Tuning a nanobody against a winged helix-turn-helix protein

Our target is a winged helix-turn-helix domain-containing protein from Bacteroidales.

Target sequence: MKALTIAENAGRIWRVLEETYTITSTQMMKRLELDDVAMFAAIGWLAREKKIFCCENRGECYISNKRPLDFFSFG

Starting nanobody, numbered sequentially along the chain: EVQLVESGGGVVQPGGSLRLSCVASRIDYTLDNVAWYRQTPGNQRDWLATIVNENFKNYADSVKGRFTVSRDNAKNTVYLQMNSLRPEDTALYYCRDNIYPYWGQGTLVTVSS

The two are predicted to dock like this:
């Protein structure tokens, strides 16, 4: 996968995060029609740039461009 | 394609409660990541609450403790339970699917004596 493609997919993910507060990696893959390789390469790009917060909760990977609220408080 | 349909709006006295419902027009379409918004005339839509999945929910500070978002998987329905309603909660309420960004038509809530 070329670096330009990773950066383009990172941009698509970022635009979705600007309109959503939190989404899972599975939900993002459905929305953008990305396979897991393309999705996680682009997440790595954004994480390296310190533009996203990621966490795992109960086997789900959650993605946000804002600091996630306390998971313990919301469920 | 898919449309979202809100229901449950109406007229209620201050301090009262309402439960709004959000369903997809297709029975085979699963509602997972759904957000509720409200809008008064001349203003932008205000975010109220999001259910990301059954394990993760977020609320705006203005409704925290009064509103609860939930999902009934058997009915494929997302609910917004609104308690302790105030006149300033009067608005057109929308649900929106964050996976496939479809808007509903809205359901009107009027809180007045």
């Amino acid at each position: 996968m070329k670096a330009l493609t990773i950066a383009e997919n990172a941009g698509r993910i970022w635009r979705v995060l600007e309109e959503t507060y939190t989404i899972t990696s599975t939900q993002m893959m459905k929305r953008l029609e990305l396979d897991d390789v393309a999705m996680f390469a682009a997440i790595g790009w954004l994480a390296r740039e310190k533009k996203i917060f990621c966490c795992e909760n109960r086997g789900e990977c959650y993605i946000s461009n804002k600091r996630p609220l306390d998971f313990f408080s919301f469920g | 394609e898919v449309q979202l349909v809100e229901s449950g709006g109406g007229v209620v006295q201050p301090g009262g409660s309402l439960r709004l419902s959000c369903v997809a027009s297709r029975i085979d379409y699963t509602l997972d990541n759904v957000a509720w918004y409200r809008q008064t005339p001349g203003n932008q839509r205000d975010w109220l609450a999001t259910i990301v999945n059954e394990n993760f929910k977020n609320y705006a500070d203005s409704v925290k403790g009064r509103f609860t978002v939930s999902r009934d998987n058997a009915k494929n329905t997302v609910y917004l339970q609104m308690n302790s309603l105030r006149p300033e909660d009067t608005a057109l309420y929308y649900c929106r699917d964050n996976i496939y960004p479809y808007w509903g038509q809205g359901t009107l809530v009027t809180v007045s004596s």

Every structure and every change in binding we discuss is a prediction, not a measurement.

We begin with Ile99Glu in the binder's CDR3, and the candidate is predicted to bind far more loosely than the running best, our starting design. Ile99 packs against the target's Gln27, while the glutamate version cannot be placed with confidence. The target's Lys30 and Arg31 are nearby, but their charge apparently does not make up for losing a hydrophobic side chain.

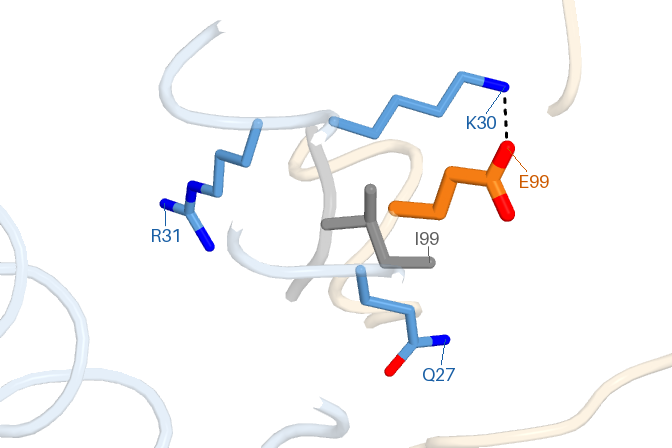
Ile99Glu near the target's Gln27, Lys30 and Arg31, with the old side chain gray, the new one orange and target residues blue. Throughout, dashed lines are the polar contacts of just the one model drawn; only those that persist from model to model count as bonds in the text.

Next come Phe56Gln and Asn58Arg in CDR2, and their predicted effect on affinity is detrimental. Phe56 lies against the target's Thr22, Tyr62 and Phe71, whereas Asn58 only grazes Tyr21 and Thr22. No reliable complex emerges. Removing a ring from an aromatic patch is the natural suspect, though we cannot separate the two changes.

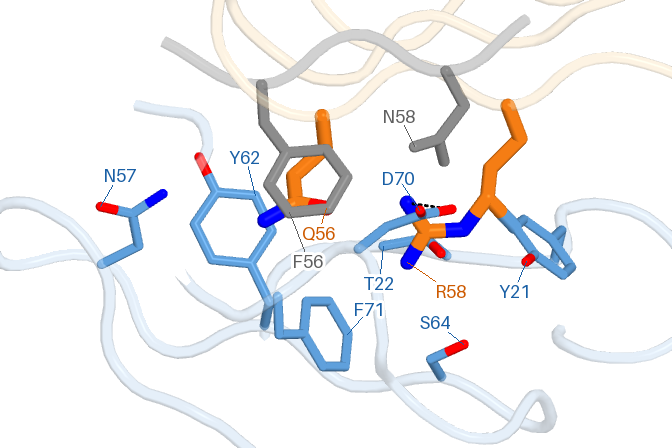
Phe56Gln and Asn58Arg with the target's Tyr21, Thr22, Tyr62 and Phe71.

Also in CDR2, Asn55Gly with Lys57Thr amounts to a neutral change in predicted binding. Asn55 packs and hydrogen-bonds with the target's Arg58, while glycine merely brushes Phe71. Lys57 hardly reaches the target's Phe74, but threonine hydrogen-bonds to Ser73. Among other gains, the binder's Glu54 forms a salt bridge with Arg58. Gains and losses seem to cancel, and we keep the starting design.

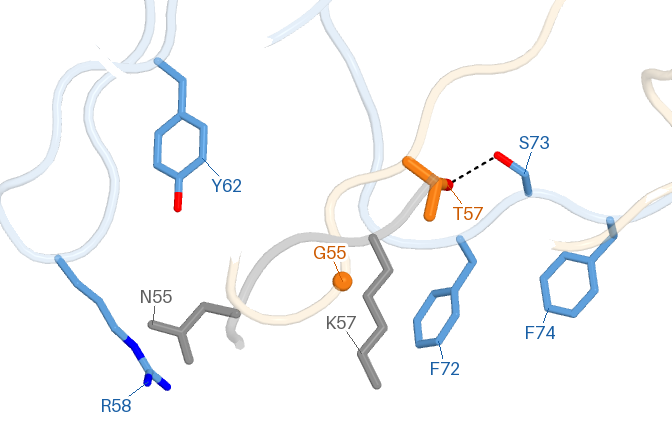
Asn55Gly and Lys57Thr with the target's Arg58, Ser73 and Phe74.

Incorporating Asn98Asp in CDR3 is expected to reduce affinity sharply. Asn98 rests on the target's Thr20, and its backbone hydrogen-bonds to Arg31. The candidate's placement is uncertain, but since aspartate has nearly the same shape, the site may need a neutral amide.

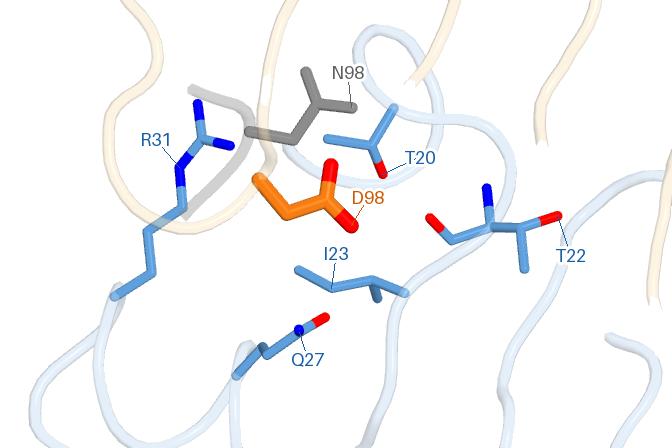
Asn98Asp with the target's Thr20, Gln27 and Arg31.

With Val52Tyr in CDR2, modelled affinity appears much lower than that of the running best. Val52 sits against the target's Thr22 and Tyr62, with a backbone hydrogen bond to Gln27. Tyrosine yields no dependable pose, perhaps because a large ring cannot fit where valine does.

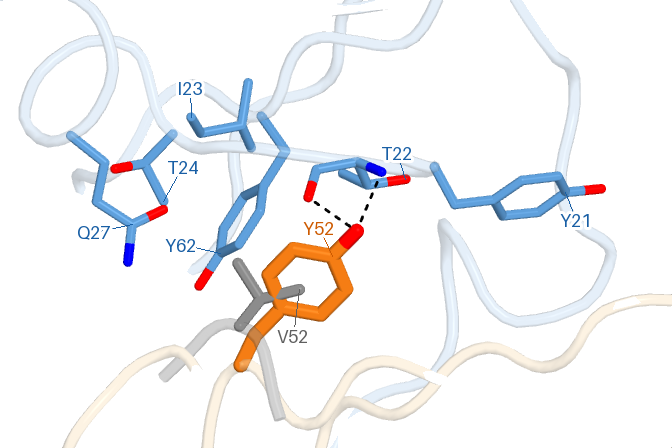
Val52Tyr with the target's Thr22, Gln27 and Tyr62.

Val52Thr is also predicted to bind far more loosely. Threonine keeps valine's shape but replaces a methyl with a hydroxyl. We have no trustworthy structure, yet the comparison suggests that packing on the target's Thr22 and Tyr62 calls for a nonpolar surface as well as the right size.

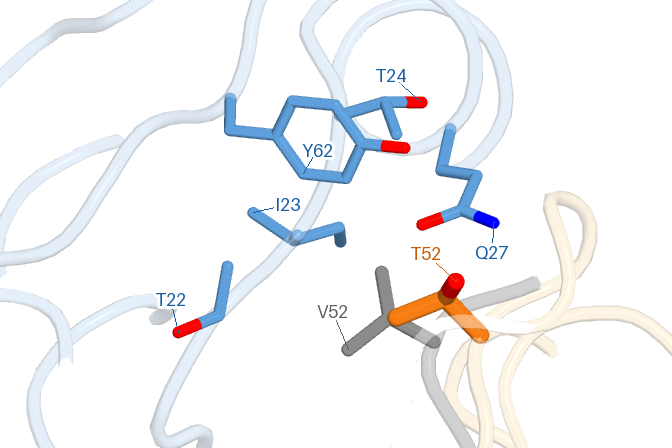
Val52Thr laid onto the earlier design's pose, with the target's Thr22 and Tyr62.

For Asn98Asp together with Pro101Val, the computed effect on affinity is strongly detrimental. Both CDR3 residues originally contact the target's Arg31, Asn98 through its backbone and Pro101 by packing. The new arrangement is unresolved. Asn98Asp alone already carries a large predicted cost, so we learn little about the proline.

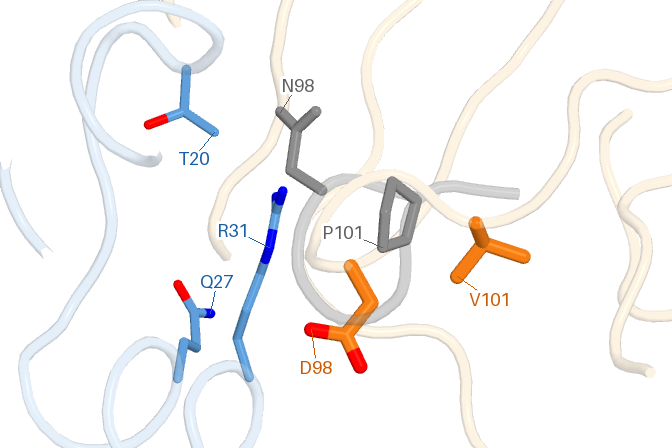
Asn98Asp and Pro101Val laid onto the earlier design's pose, with the target's Thr20 and Arg31.

Tyr59Leu in CDR2 with Ile99Leu in CDR3 is a major predicted setback. Tyr59 only skims the target's Phe74, while Ile99 packs on Gln27. The candidate has no convincing position on the target, and this pair alone cannot tell us which change is responsible.

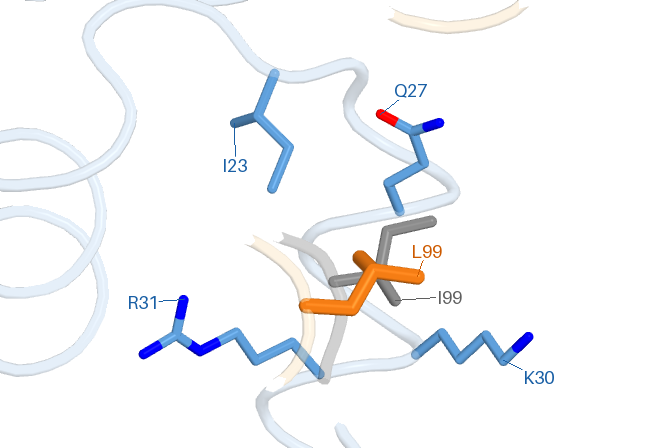
Ile99Leu with the target's Gln27, Lys30 and Arg31.

Introducing Asn33Tyr in CDR1 is expected to weaken binding greatly. Asn33 hydrogen-bonds to the backbone of the target's Thr22, and both packs and hydrogen-bonds with Gln27. The tyrosine complex is uncertain, but a long ring is unlikely to bridge those partners as a short amide does.

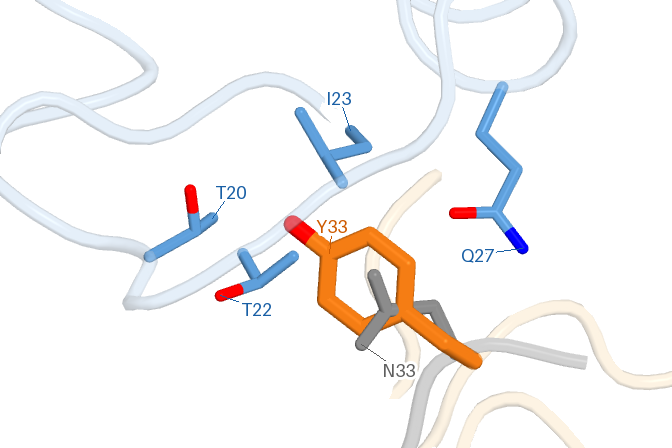
Asn33Tyr laid onto the earlier design's pose, with the target's Thr22 and Gln27.

The predicted affinity of Asn33Val is likewise far lower, again without a credible pose. Valine is small, so bulk cannot be the whole story. Its side chain cannot hydrogen-bond to the target's Thr22 or Gln27, which suggests that this position needs both compactness and polarity.

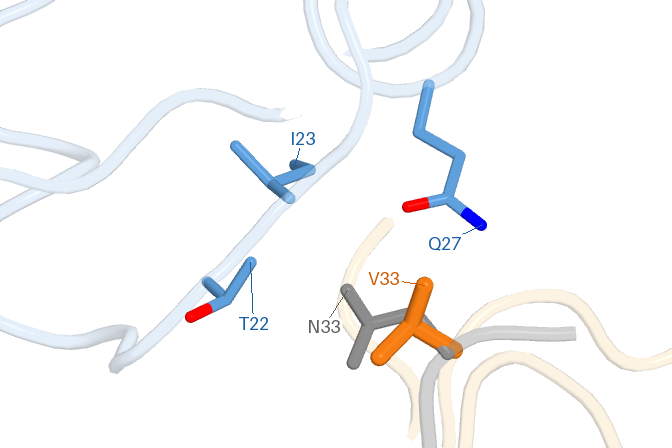
Asn33Val laid onto the earlier design's pose, with the target's Thr22 and Gln27.

Back in CDR3, Asn98Leu is predicted to bind much more loosely than the running best. We cannot say where leucine sits relative to the target's Thr20 and Arg31. With both an acid and a hydrocarbon faring poorly, asparagine's uncharged polar group seems to matter, although its listed hydrogen bond comes from the backbone.

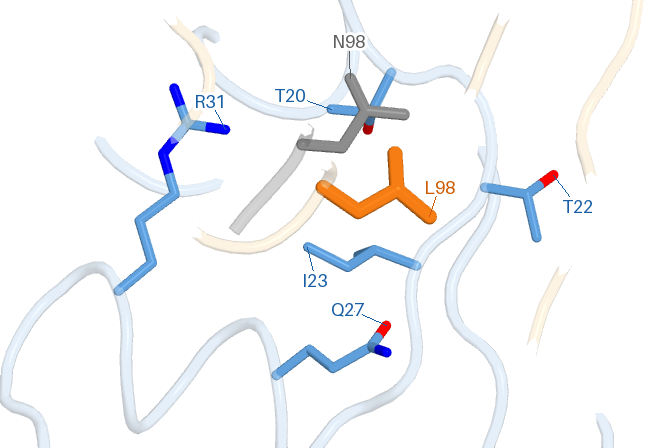
Asn98Leu with the target's Thr20 and Arg31.

Lys57Pro in CDR2 with Tyr100Ile in CDR3 has a detrimental effect on modelled affinity. The original residues are marginal to the interface, just reaching the target's Phe74 and Lys30 respectively, and the candidate cannot be positioned reliably. The contacts do not explain the result, though either change might disturb its loop.

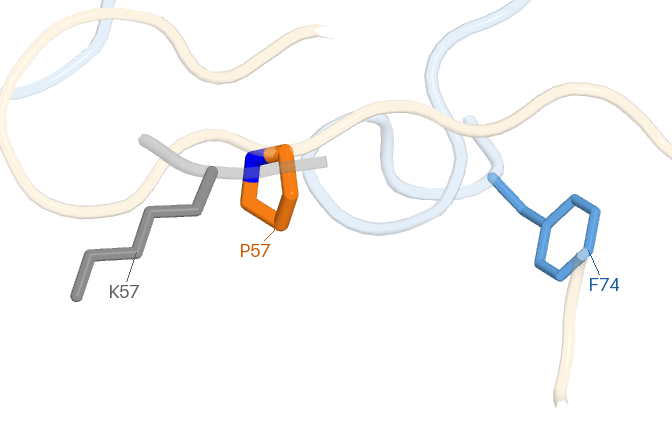
Lys57Pro beside the target's Phe74.

Ile99Tyr is a large setback in predicted binding. Isoleucine's packing on the target's Gln27 gives way to a complex too uncertain to read. A ring does no better than glutamate here, hinting that the site wants a particular aliphatic shape.

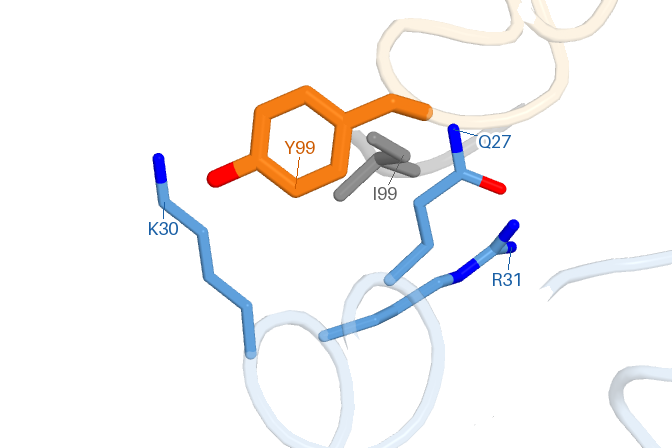
Ile99Tyr with the target's Gln27, Lys30 and Arg31.

Making the change Val52Leu is expected to reduce affinity, though less severely than tyrosine or threonine. Once more, the pose is doubtful. Leucine stays nonpolar, which may soften the loss, but it is probably too long for valine's place against the target's Thr22 and Tyr62.

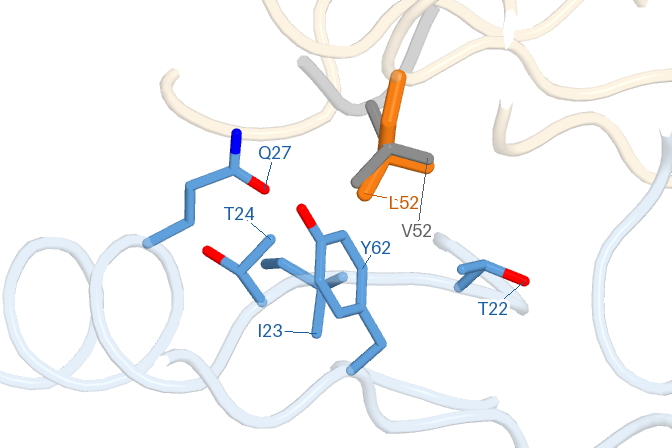
Val52Leu with the target's Thr22, Gln27 and Tyr62.

With Asp32Ser in CDR1, predicted affinity appears higher, and this candidate becomes the running best. Aspartate lightly touches the target's Gln27 and Lys30, and serine only Gln27. Elsewhere, the binder's Phe56 gains packing on Leu69 and its Ile99 on Lys30, although its Lys64 approaches the like-charged Arg67. Serine's own contacts do not explain the gain; a smaller, neutral residue may let its neighbors settle.

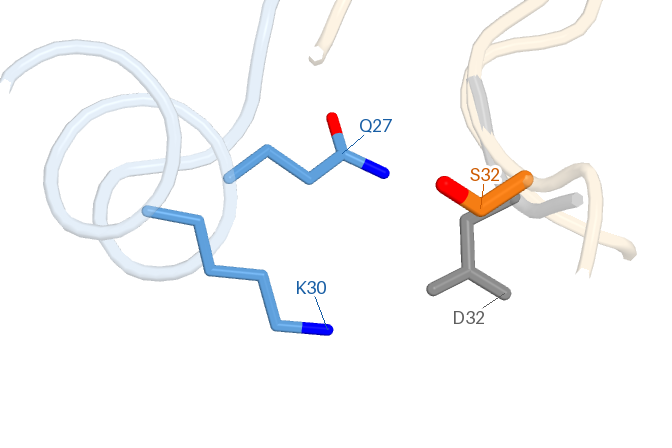
Asp32Ser with the target's Gln27 and Lys30.

On that background, Ile99Leu alone is predicted to bind far more loosely. Ile99 now packs on the target's Gln27 and Lys30, and leucine gives no secure pose. These residues are isomers, so the position of the branch seems to matter. This change could also account for the earlier result with Tyr59Leu.

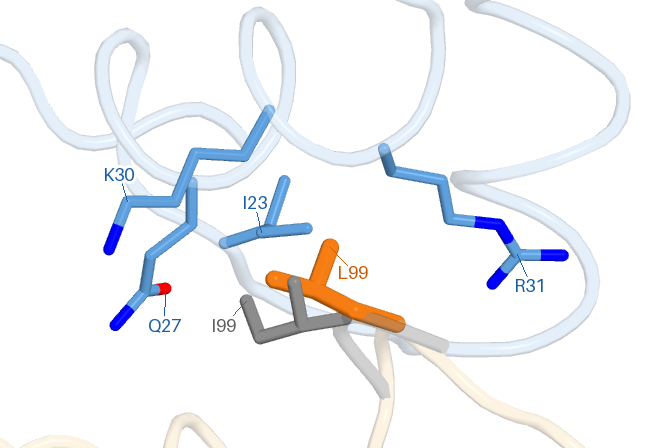
Ile99Leu laid onto the earlier design's pose, with the target's Gln27 and Lys30.

For Thr50Gln in CDR2, the predicted effect on affinity is beneficial, and we carry it forward with Ser32. Threonine scarcely reaches the target's Thr20. Glutamine hydrogen-bonds to the backbones of Thr20 and Thr22 and packs on Thr22, so its extra length plausibly brings an amide to main-chain groups that threonine misses. The binder's Asn55 also regains packing on Arg58, and its Lys64 is no longer close to the target's Arg67.

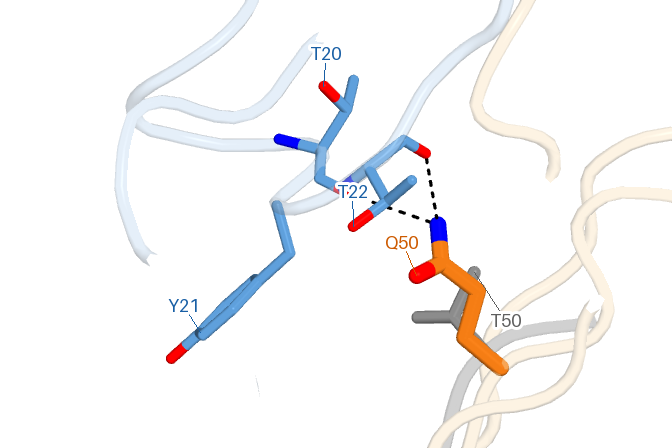
Thr50Gln with the target's Thr20, Tyr21 and Thr22.

Asn55His with Lys57Thr is a predicted improvement, and becomes the running best. Asn55 engages the target's Arg58 and shares a backbone hydrogen bond with Gly75, while histidine only brushes Ser73 and Gly75. Position 57 grazes Ser73 before and after. The binder's Ser32 and Asn53 gain hydrogen bonds to the target's Gln27, while Val52 loses its backbone bond there and Asn53 its packing on Tyr62. The benefit may therefore be indirect, and we cannot credit either change alone.

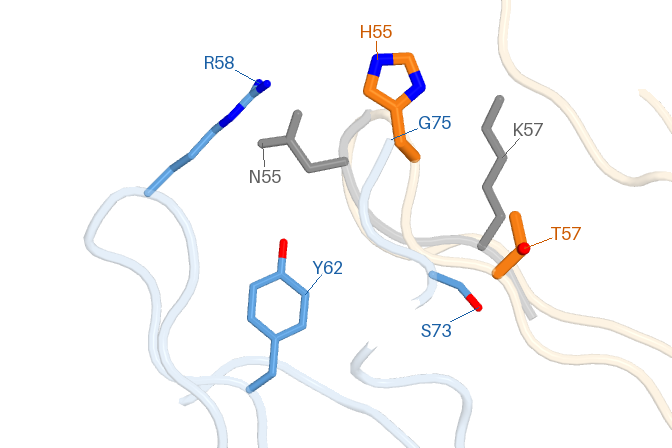
Asn55His and Lys57Thr with the target's Arg58, Ser73 and Gly75.

The best design overall thus carries Asp32Ser, Thr50Gln, Asn55His and Lys57Thr. It is predicted to bind far better than the start, with a confidently modelled interface.

Final sequence: EVQLVESGGGVVQPGGSLRLSCVASRIDYTLSNVAWYRQTPGNQRDWLAQIVNEHFTNYADSVKGRFTVSRDNAKNTVYLQMNSLRPEDTALYYCRDNIYPYWGQGTLVTVSS

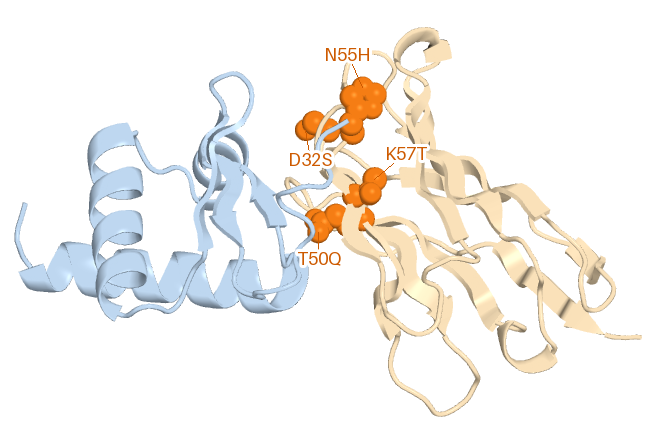
The whole final complex, with the target pale blue, the binder pale orange and side chains that differ from the start as orange spheres.

So what does this target want? The predictions favor polar partners for its Thr20, Thr22 and Gln27: a short amide at binder position 33, a longer one at 50, and neutral asparagine at 98. Ser32, Asn53 and Asn58 add hydrogen bonds to that network. They also favor closely fitted hydrophobic residues, with Val52 on the target's Thr22 and Tyr62 and Ile99 on its Gln27. Phe56 appears worth keeping against the target's Tyr62, Phe71 and Phe74, though it is never changed alone. The binder's Trp47 on Tyr21, Arg96 paired with Glu19 and Pro101 on Arg31 complete the modelled interface, with their individual value untested.

The predictions argue against replacing the amides at 33 and 98 with hydrophobic groups, placing acids at 98 or 99 just because the target has basic residues nearby, or assuming that a similar side chain will do at 52 or 99. They leave more room at the margins, at 32, 50, 55 and 57, especially for a polar side chain that can reach the target's backbone without disturbing the central contacts.